Editing a nanobody against an ImmA/IrrE family metallo-endopeptidase

The target is an ImmA/IrrE family metallo-endopeptidase from Timonella senegalensis: MHNLLAHAASLGCRVYFFPMPDDWEGYFDSSDAIVINSRMTEPYQREVLAHELGHAWHGHDWRHPHDQERDERQADLYAARLLISPTEYALAEAICEHPAAIARELAISTDLVTIWQDWLHRQRIPA

The starting binder is a 115-residue nanobody: EVQLVESGGGLVQTGDSLRLSCAASGSISVRHTAAWFRQAPGKQRELVARVKLFGRTEYADFAKVRFTISRDTAKQTVYLQMSSLRPEDTAVYYCAVSQRLQEYWGQGTQVTVSS

Predicted complex (target, then binder):
């Protein structure tokens, strides 16, 4: 959590934690504030915060989205790259390359590992 | 406006399987929180299953073994696969999506399970 809060500050973003209904995760206000549901587990709070930081870094404005699904994919990839260390990923992959096993080793959601792997494959494939 | 449209309900027999679909239109993204709720006559609406960002899921106790929530973000559709249906599963099933302090609900689809 400390490293993500420092990253938020580097983007000029303030992060607020509030108790919210179970259906609510968090959001970036399109300016300089991120709200995170404090009732979520701390590992999940980190994943949601990283996703919202992706919106902040890209300057996404949910009120005027040009392509909402592209914006969401960009935020997802940003979160995966922010949460996954290349060094720690390589060590986990050396044990077992299956996404679920890597996710358990890194203590993150399996979807984030899949997003990371897809990104890594695109870096290796010629344009 | 933004709409959620449920489909796949109907009359089935005890033990049957049924798949409910919820298609989102407009600016709704199903990548965040999407859920199925149900309400039987005279009862309070109750959570059946929820899928959250990055695929995290949550199930009511009665649903954990028999039901599976999933989604297809390319089609902007949320699914509920129901197996081993029982008469007590008879209810109106509602799709809900939550994002950025906004909550969207479908109109519901009836599921009736006969003996």
């Amino acid at each position: 959590m400390h490293n993500l809060l420092a990253h938020a500050a580097s983007l000029g973003c303030r992060v607020y934690f509030f108790p919210m209904p179970d259906d609510w995760e968090g959001y970036f206000d399109s300016s300089d504030a991120i709200v995170i549901n404090s009732r979520m587990t701390e590992p999940y709070q980190r994943e949601v915060l990283a996703h919202e930081l992706g919106h902040a870094w890209h300057g996404h404005d949910w009120r005027h989205p040009h392509d909402q699904e592209r914006d969401e994919r960009q935020a997802d990839l940003y979160a995966a790259r922010l949460l996954i260390s290349p060094t720690e990923y390589a060590l986990a992959e050396a044990i077992c390359e299956h996404p679920a096993a890597i996710a358990r080793e890194l203590a993150i959601s399996t979807d984030l590992v899949t997003i990371w792997q897809d990104w890594l494959h695109r870096q290796r494939i010629p344009a | 406006e933004v709409q959620l449209v449920e489909s796949g309900g109907g009359l089935v027999q005890t033990g049957d399987s049924l798949r409910l679909s919820c298609a989102a239109s407009g600016s709704i993204s199903v990548r965040h929180t999407a859920a199925w709720f149900r309400q039987a006559p005279g009862k309070q609406r109750e959570l059946v299953a929820r899928v959250k960002l990055f695929g995290r899921t949550e199930y009511a106790d009665f649903a954990k073994v028999r039901f599976t929530i999933s989604r297809d973000t390319a089609k902007q559709t949320v699914y509920l696969q129901m197996s081993s249906l029982r008469p007590e599963d008879t209810a109106v099933y509602y799709c809900a999506v939550s994002q950025r302090l906004q909550e969207y609900w479908g109109q519901g689809t009836q599921v009736t399970v006969s003996s």

The site on the target is largely acidic. It includes a loop carrying Asp22, Asp23, Trp24 and Glu25, and helices that supply Glu47, His51, Glu69, Glu72 and Asp76, along with the nonpolar Leu112 and Ile115. The nanobody meets it with all three binding loops, CDR1, CDR2 and CDR3. Residues are numbered sequentially along each chain, not by an antibody scheme. Every structure and binding effect here is computed, not measured.

The first mutant puts alanine in place of Phe54, in the binder's CDR2. When this edit is modeled, the complex is greatly destabilized. The phenylalanine ring lies against the target's Glu47, His51, Asp76, Leu112 and Ile115, in a space that a methyl group probably cannot fill. The mutant has no reliable docked position, and the starting design remains the running best.

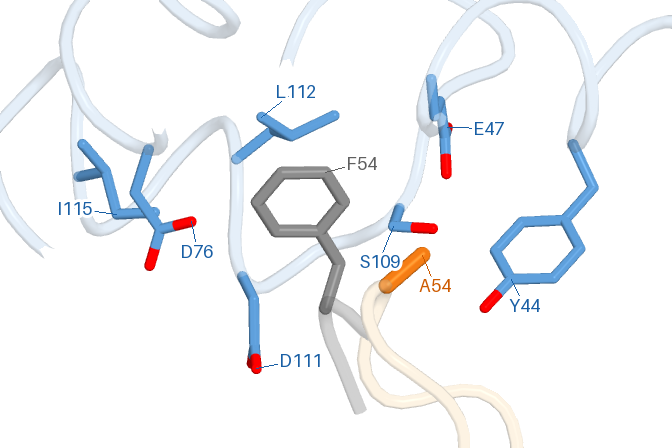
Alanine (orange) in place of Phe54 (gray), overlaid on the earlier pose, with target residues including Glu47, Leu112 and Ile115 in blue. Here and below, any dashes link polar atoms that lie close in one sampled model; the discussion ignores those that don't recur across predictions.

With threonine in place of Ser29, in CDR1, predicted affinity increases. Both side chains hydrogen-bond to the target's Glu69, so the contacts do not explain the gain, though threonine's branched shape may steady the loop. This mutant becomes the running best.

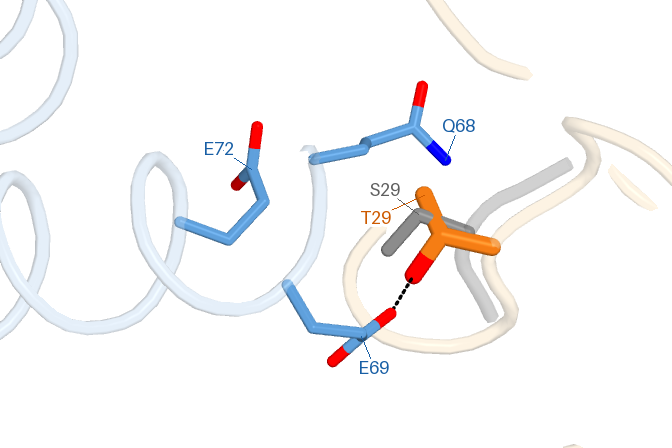
Threonine in place of Ser29, beside the target's Gln68, Glu69 and Glu72.

The mutant with leucine in place of Phe54 is expected to bind far less tightly than the running best. No convincing pose replaces the one that holds the ring against the target's His51, Leu112 and Ile115. Leucine is also nonpolar, which suggests that size and shape matter here as well.

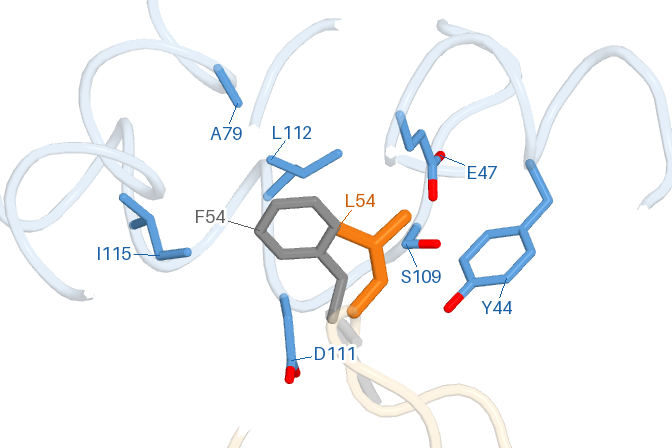
Leucine in place of Phe54, overlaid on the earlier pose near the target's Glu47, Leu112 and Ile115.

With tryptophan in place of Leu101, in CDR3, computed affinity sinks below the running best. Tryptophan keeps leucine's contacts with the target's Met20, Trp24 and Tyr27 and even adds a hydrogen bond to Tyr27. The contacts leave the loss unexplained, and leucine stays.

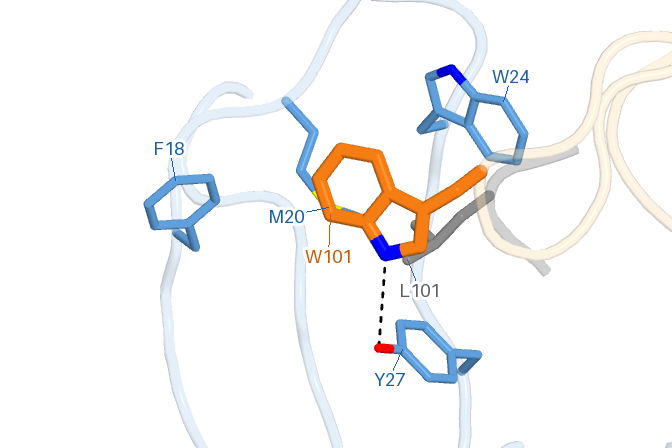
Tryptophan in place of Leu101, beside the target's Met20, Trp24 and Tyr27.

With aspartate in place of Gly55, in CDR2, the modeled complex shows severely impaired binding. Glycine's backbone hydrogen-bonds to the target's Asp111, whereas the mutant cannot be placed with confidence. The new carboxylate may repel Asp111, or the loop may need a backbone shape that glycine adopts more easily.

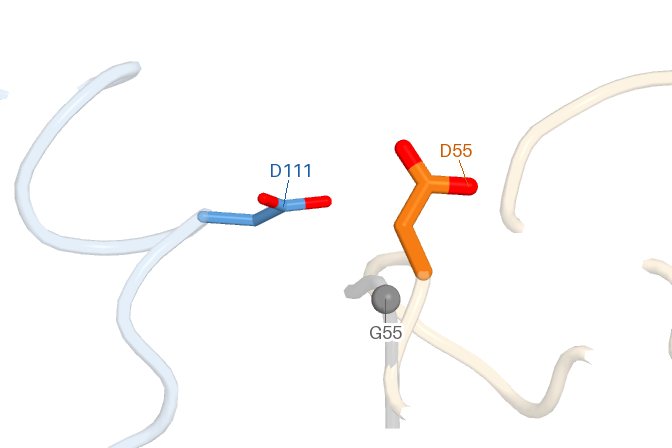
Aspartate in place of Gly55, overlaid on the earlier pose near the target's Asp111.

Given valine in place of Ile28, in CDR1, the model expects improved binding. Isoleucine only grazes the target's Gln68, while valine forms a backbone hydrogen bond to it as the binder's Ser27 loses one. The binder's Thr29 also settles against the target's Glu72, so the smaller side chain may let the loop reseat. Val28 joins Thr29 in the running best.

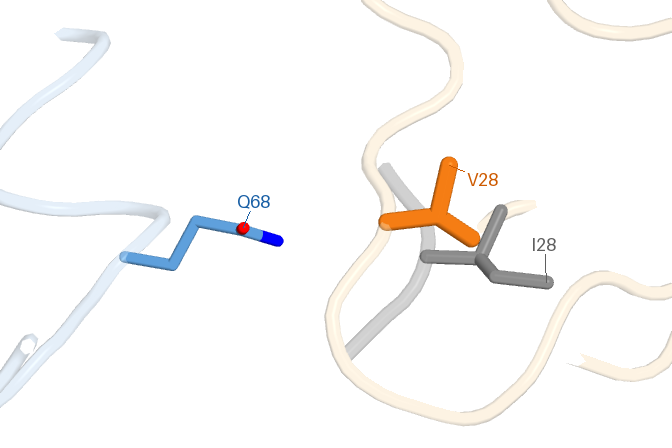
Valine in place of Ile28, beside the target's Gln68.

The next mutant has arginine in place of His32 in CDR1, with glycine in place of Ser98 and tyrosine in place of Glu103 in CDR3. When these edits are modeled, the complex is stabilized. Histidine hydrogen-bonds to the target's Glu25 and Glu72. The longer, positively charged arginine makes salt bridges to both and to Glu52, and hydrogen-bonds to the target's His51 and Gly26 backbone.

In CDR3, tyrosine removes a negative charge from beside the target's Asp23, hydrogen-bonds to that residue, and rests against it and Trp24. Glycine gives up serine's contact with Asp23 and just brushes Trp24. A better match to the acidic surface is a plausible reason for the gain, but no single edit can take the credit. All three enter the running best.

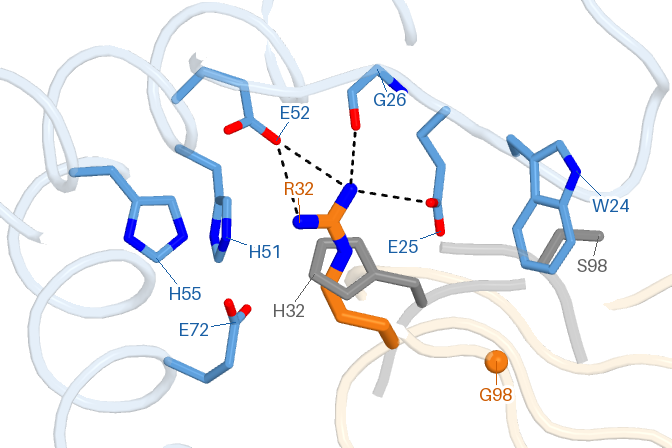
Arginine in place of His32 and glycine in place of Ser98, with the target's Trp24, Glu25, Glu52 and Glu72.

With proline in place of Thr33, leucine in place of Arg50 and tyrosine in place of Phe54, predicted affinity decreases sharply. In the running best, Thr33 hydrogen-bonds to the backbone of the target's Asp23, and Arg50 forms a salt bridge with its side chain. The edits remove the groups suited to those bonds and add a hydroxyl to a closely surrounded ring. No dependable pose emerges, and any of the three could be responsible.

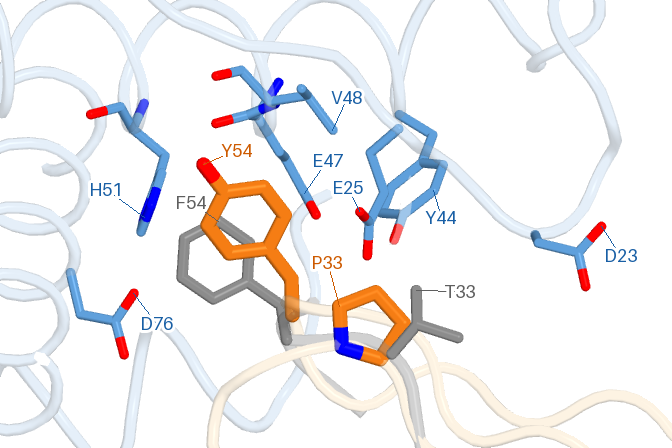
Tyrosine in place of Phe54 and proline in place of Thr33, overlaid on the earlier pose near the target's Asp23, Glu47 and His51.

The mutant with leucine in place of Thr29 is expected to bind much less tightly than the running best. Leucine still touches the target's Gln68 and Glu72 but loses the hydrogen bond to Glu69. Serine and threonine both make that bond, which points to a preference for a small side chain with a hydroxyl.

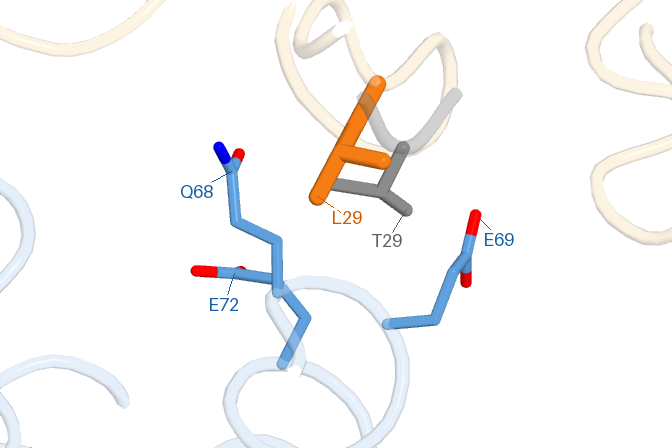
Leucine in place of Thr29, beside the target's Gln68, Glu69 and Glu72.

With threonine in place of Ser27, proline in place of Arg31 and phenylalanine in place of Tyr103, computed affinity sinks far below the running best. Ser27 hardly meets the target, but Arg31 forms salt bridges with the target's Glu69 and Asp76, and Tyr103 hydrogen-bonds to its Asp23. Proline and phenylalanine cannot supply those side-chain bonds. The mutant's pose is uncertain, and the three effects cannot be separated here.

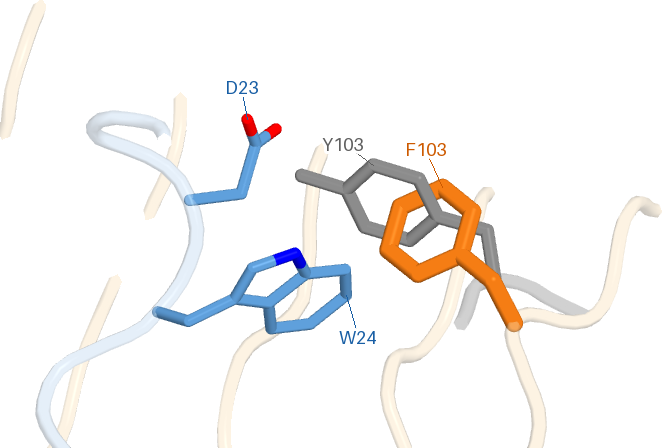
Phenylalanine in place of Tyr103, overlaid on the earlier pose near the target's Asp23 and Trp24.

With methionine in place of Lys52, asparagine in place of Phe54 and tryptophan in place of Arg100, the modeled complex shows badly impaired binding. Lys52 and Arg100 hydrogen-bond to the target's backbone at Asp22 and Trp62, respectively. The mutant sheds both positive charges along with the Phe54 ring, and any of these losses might explain why it finds no clear position.

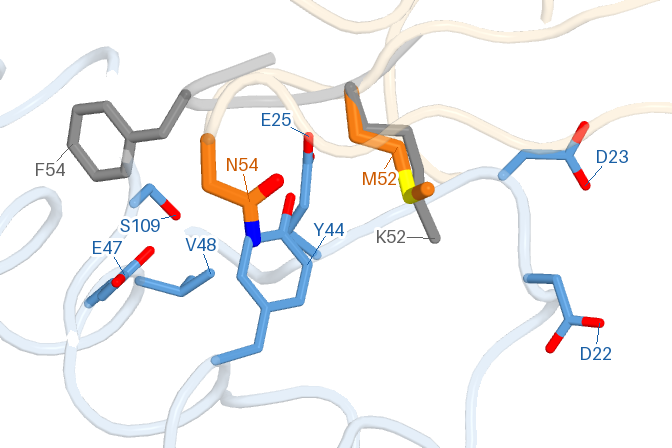
Asparagine in place of Phe54 and methionine in place of Lys52, overlaid on the earlier pose near the target's Asp22, Glu25 and Glu47.

Given tyrosine in place of Leu101, the model expects greatly diminished binding. Contacts with the target's Met20, Trp24 and Tyr27 persist, but elsewhere the binder's Arg32 loses its salt bridge to the target's Glu72, and the binder's Thr33 leaves Trp24. An aromatic ring here may shift how the nanobody sits. Bulk alone is an unlikely cause, since the larger tryptophan costs less, albeit in an earlier design.

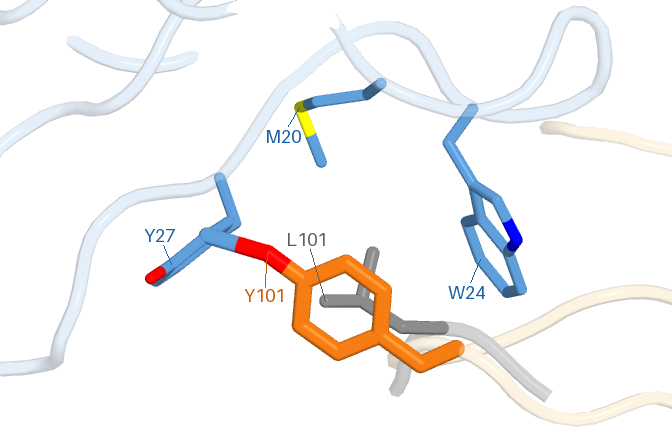
Tyrosine in place of Leu101, beside the target's Met20, Trp24 and Tyr27.

When serine is modeled in place of Phe54, the complex is strongly destabilized. A small polar side chain is probably a poor substitute for a ring lying against the target's His51, Leu112 and Ile115. As with alanine and leucine, there is no trustworthy pose from which to read new contacts.

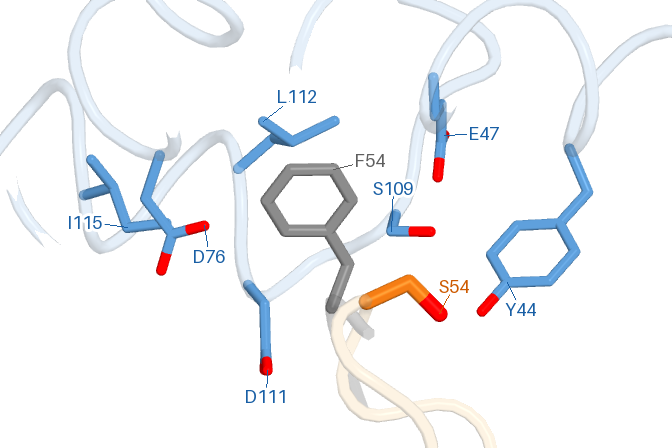
Serine in place of Phe54, overlaid on the earlier pose near the target's Glu47, Leu112 and Ile115.

With asparagine in place of Tyr103, predicted affinity decreases steeply. Asparagine can form hydrogen bonds but seems too short, only skimming the target's Asp23 and Trp24 where tyrosine makes firm contact. Over in CDR1, the binder's Thr29 also loses its packing against the target's Gln68, Glu69 and Glu72.

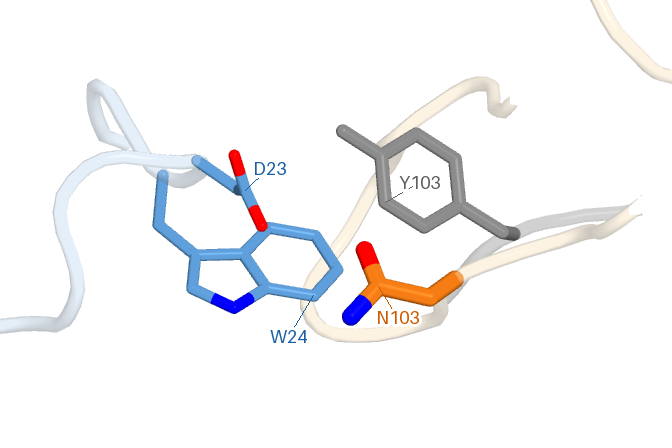
Asparagine in place of Tyr103, beside the target's Asp23 and Trp24.

The mutant with phenylalanine in place of Tyr103, now as the only edit, is expected to bind far less tightly than the running best. The ring still rests on the target's Asp23, but the hydrogen bond and the Trp24 contact disappear, as does some CDR1 packing. The two side chains differ only by a hydroxyl, so that group appears to matter a great deal.

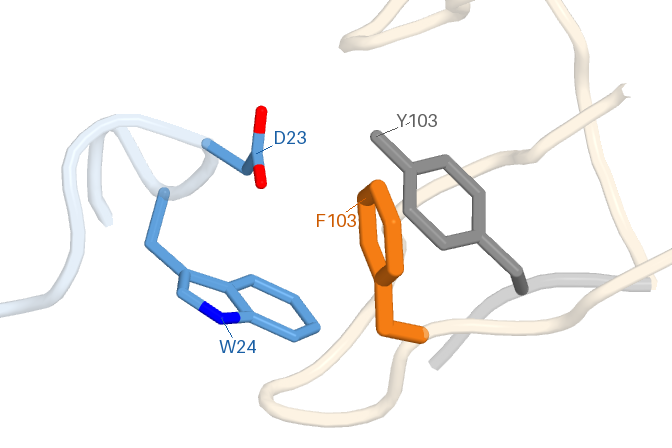
Phenylalanine in place of Tyr103, beside the target's Asp23 and Trp24.

With glutamine in place of Arg31, asparagine in place of Lys52 and histidine in place of Leu53, computed affinity falls far below the running best. The first two edits remove positive charges that face the target's Glu69, Asp76 and Glu25. The third puts a polar ring where leucine nestles against the target's Val48 and His51. The mutant cannot be docked reliably, and each edit may contribute.

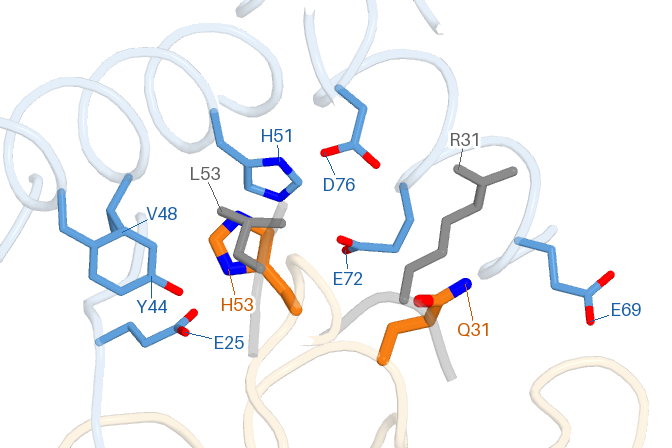
Histidine in place of Leu53 and glutamine in place of Arg31, with the target's Val48, His51, Glu69 and Asp76.

With tyrosine in place of Arg32, the modeled complex shows much weaker binding. Tyrosine hydrogen-bonds to the target's His51 and Glu52, but a neutral ring cannot reproduce the salt bridges to Glu25, Glu52 and Glu72. The binder's Thr29 also loses its bond to the target's Glu69. This cluster of glutamates seems to favor a positive charge.

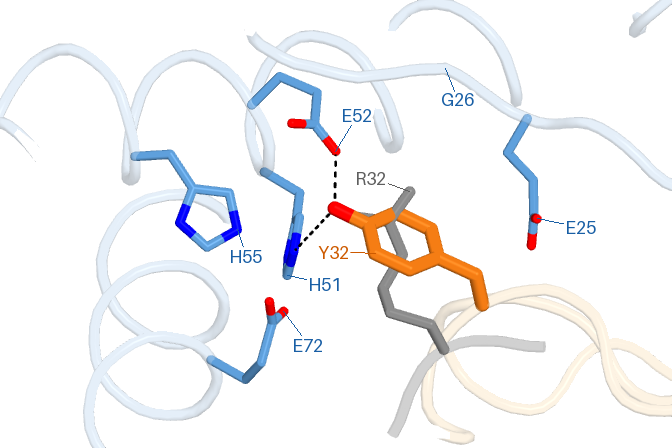
Tyrosine in place of Arg32, beside the target's Glu25, His51, Glu52 and Glu72.

Given aspartate in place of Tyr103, the model expects diminished binding. Aspartate holds no lasting contact with the target, giving up Asp23 and Trp24 and restoring a negative charge at this position. The binder's Gln99 and Arg100 pick up contacts with the target's Trp24, which may be why the loss is milder than with asparagine or phenylalanine.

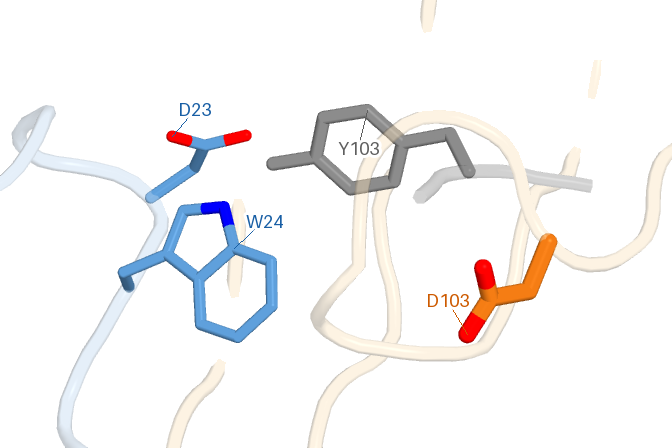
Aspartate in place of Tyr103, beside the target's Asp23 and Trp24.

The best design overall carries Val28, Thr29, Arg32, Gly98 and Tyr103. It is predicted to bind far better than the starting nanobody, and its interface is modeled with confidence.

Its sequence is: EVQLVESGGGLVQTGDSLRLSCAASGSVTVRRTAAWFRQAPGKQRELVARVKLFGRTEYADFAKVRFTISRDTAKQTVYLQMSSLRPEDTAVYYCAVGQRLQYYWGQGTQVTVSS

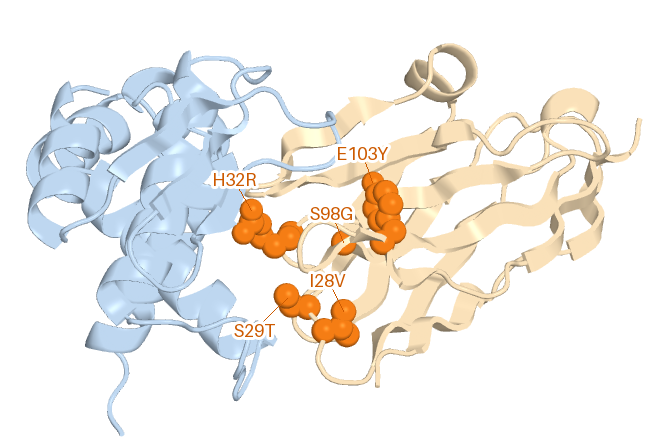
The whole final complex, with the target in pale blue, the binder in pale orange and the side chains that differ from the start as orange spheres.

The predictions favor a binder that meets this acidic site with positive charges and well-placed hydroxyls. In CDR1, that means arginine at 32 among the target's Glu25, Glu52 and Glu72, threonine at 29 bonded to Glu69, and valine at 28. In CDR3, it means tyrosine at 103, whose ring and hydroxyl engage the target's Asp23 and Trp24. The binder's Arg31, Thr33, Arg50, Lys52, Leu53 and Arg100 also look worth keeping, although they, like position 98, are only ever edited in combination.

The predictions are equally particular about shape. They favor phenylalanine at 54 against the target's His51, Leu112 and Ile115, glycine at 55 beside its Asp111, and leucine at 101 against its Met20, Trp24 and Tyr27. They argue against smaller side chains at 54, acidic ones at 55 or 103, tyrosine or tryptophan at 101, and the loss of either the charge at 32 or the hydroxyl at 29 or 103.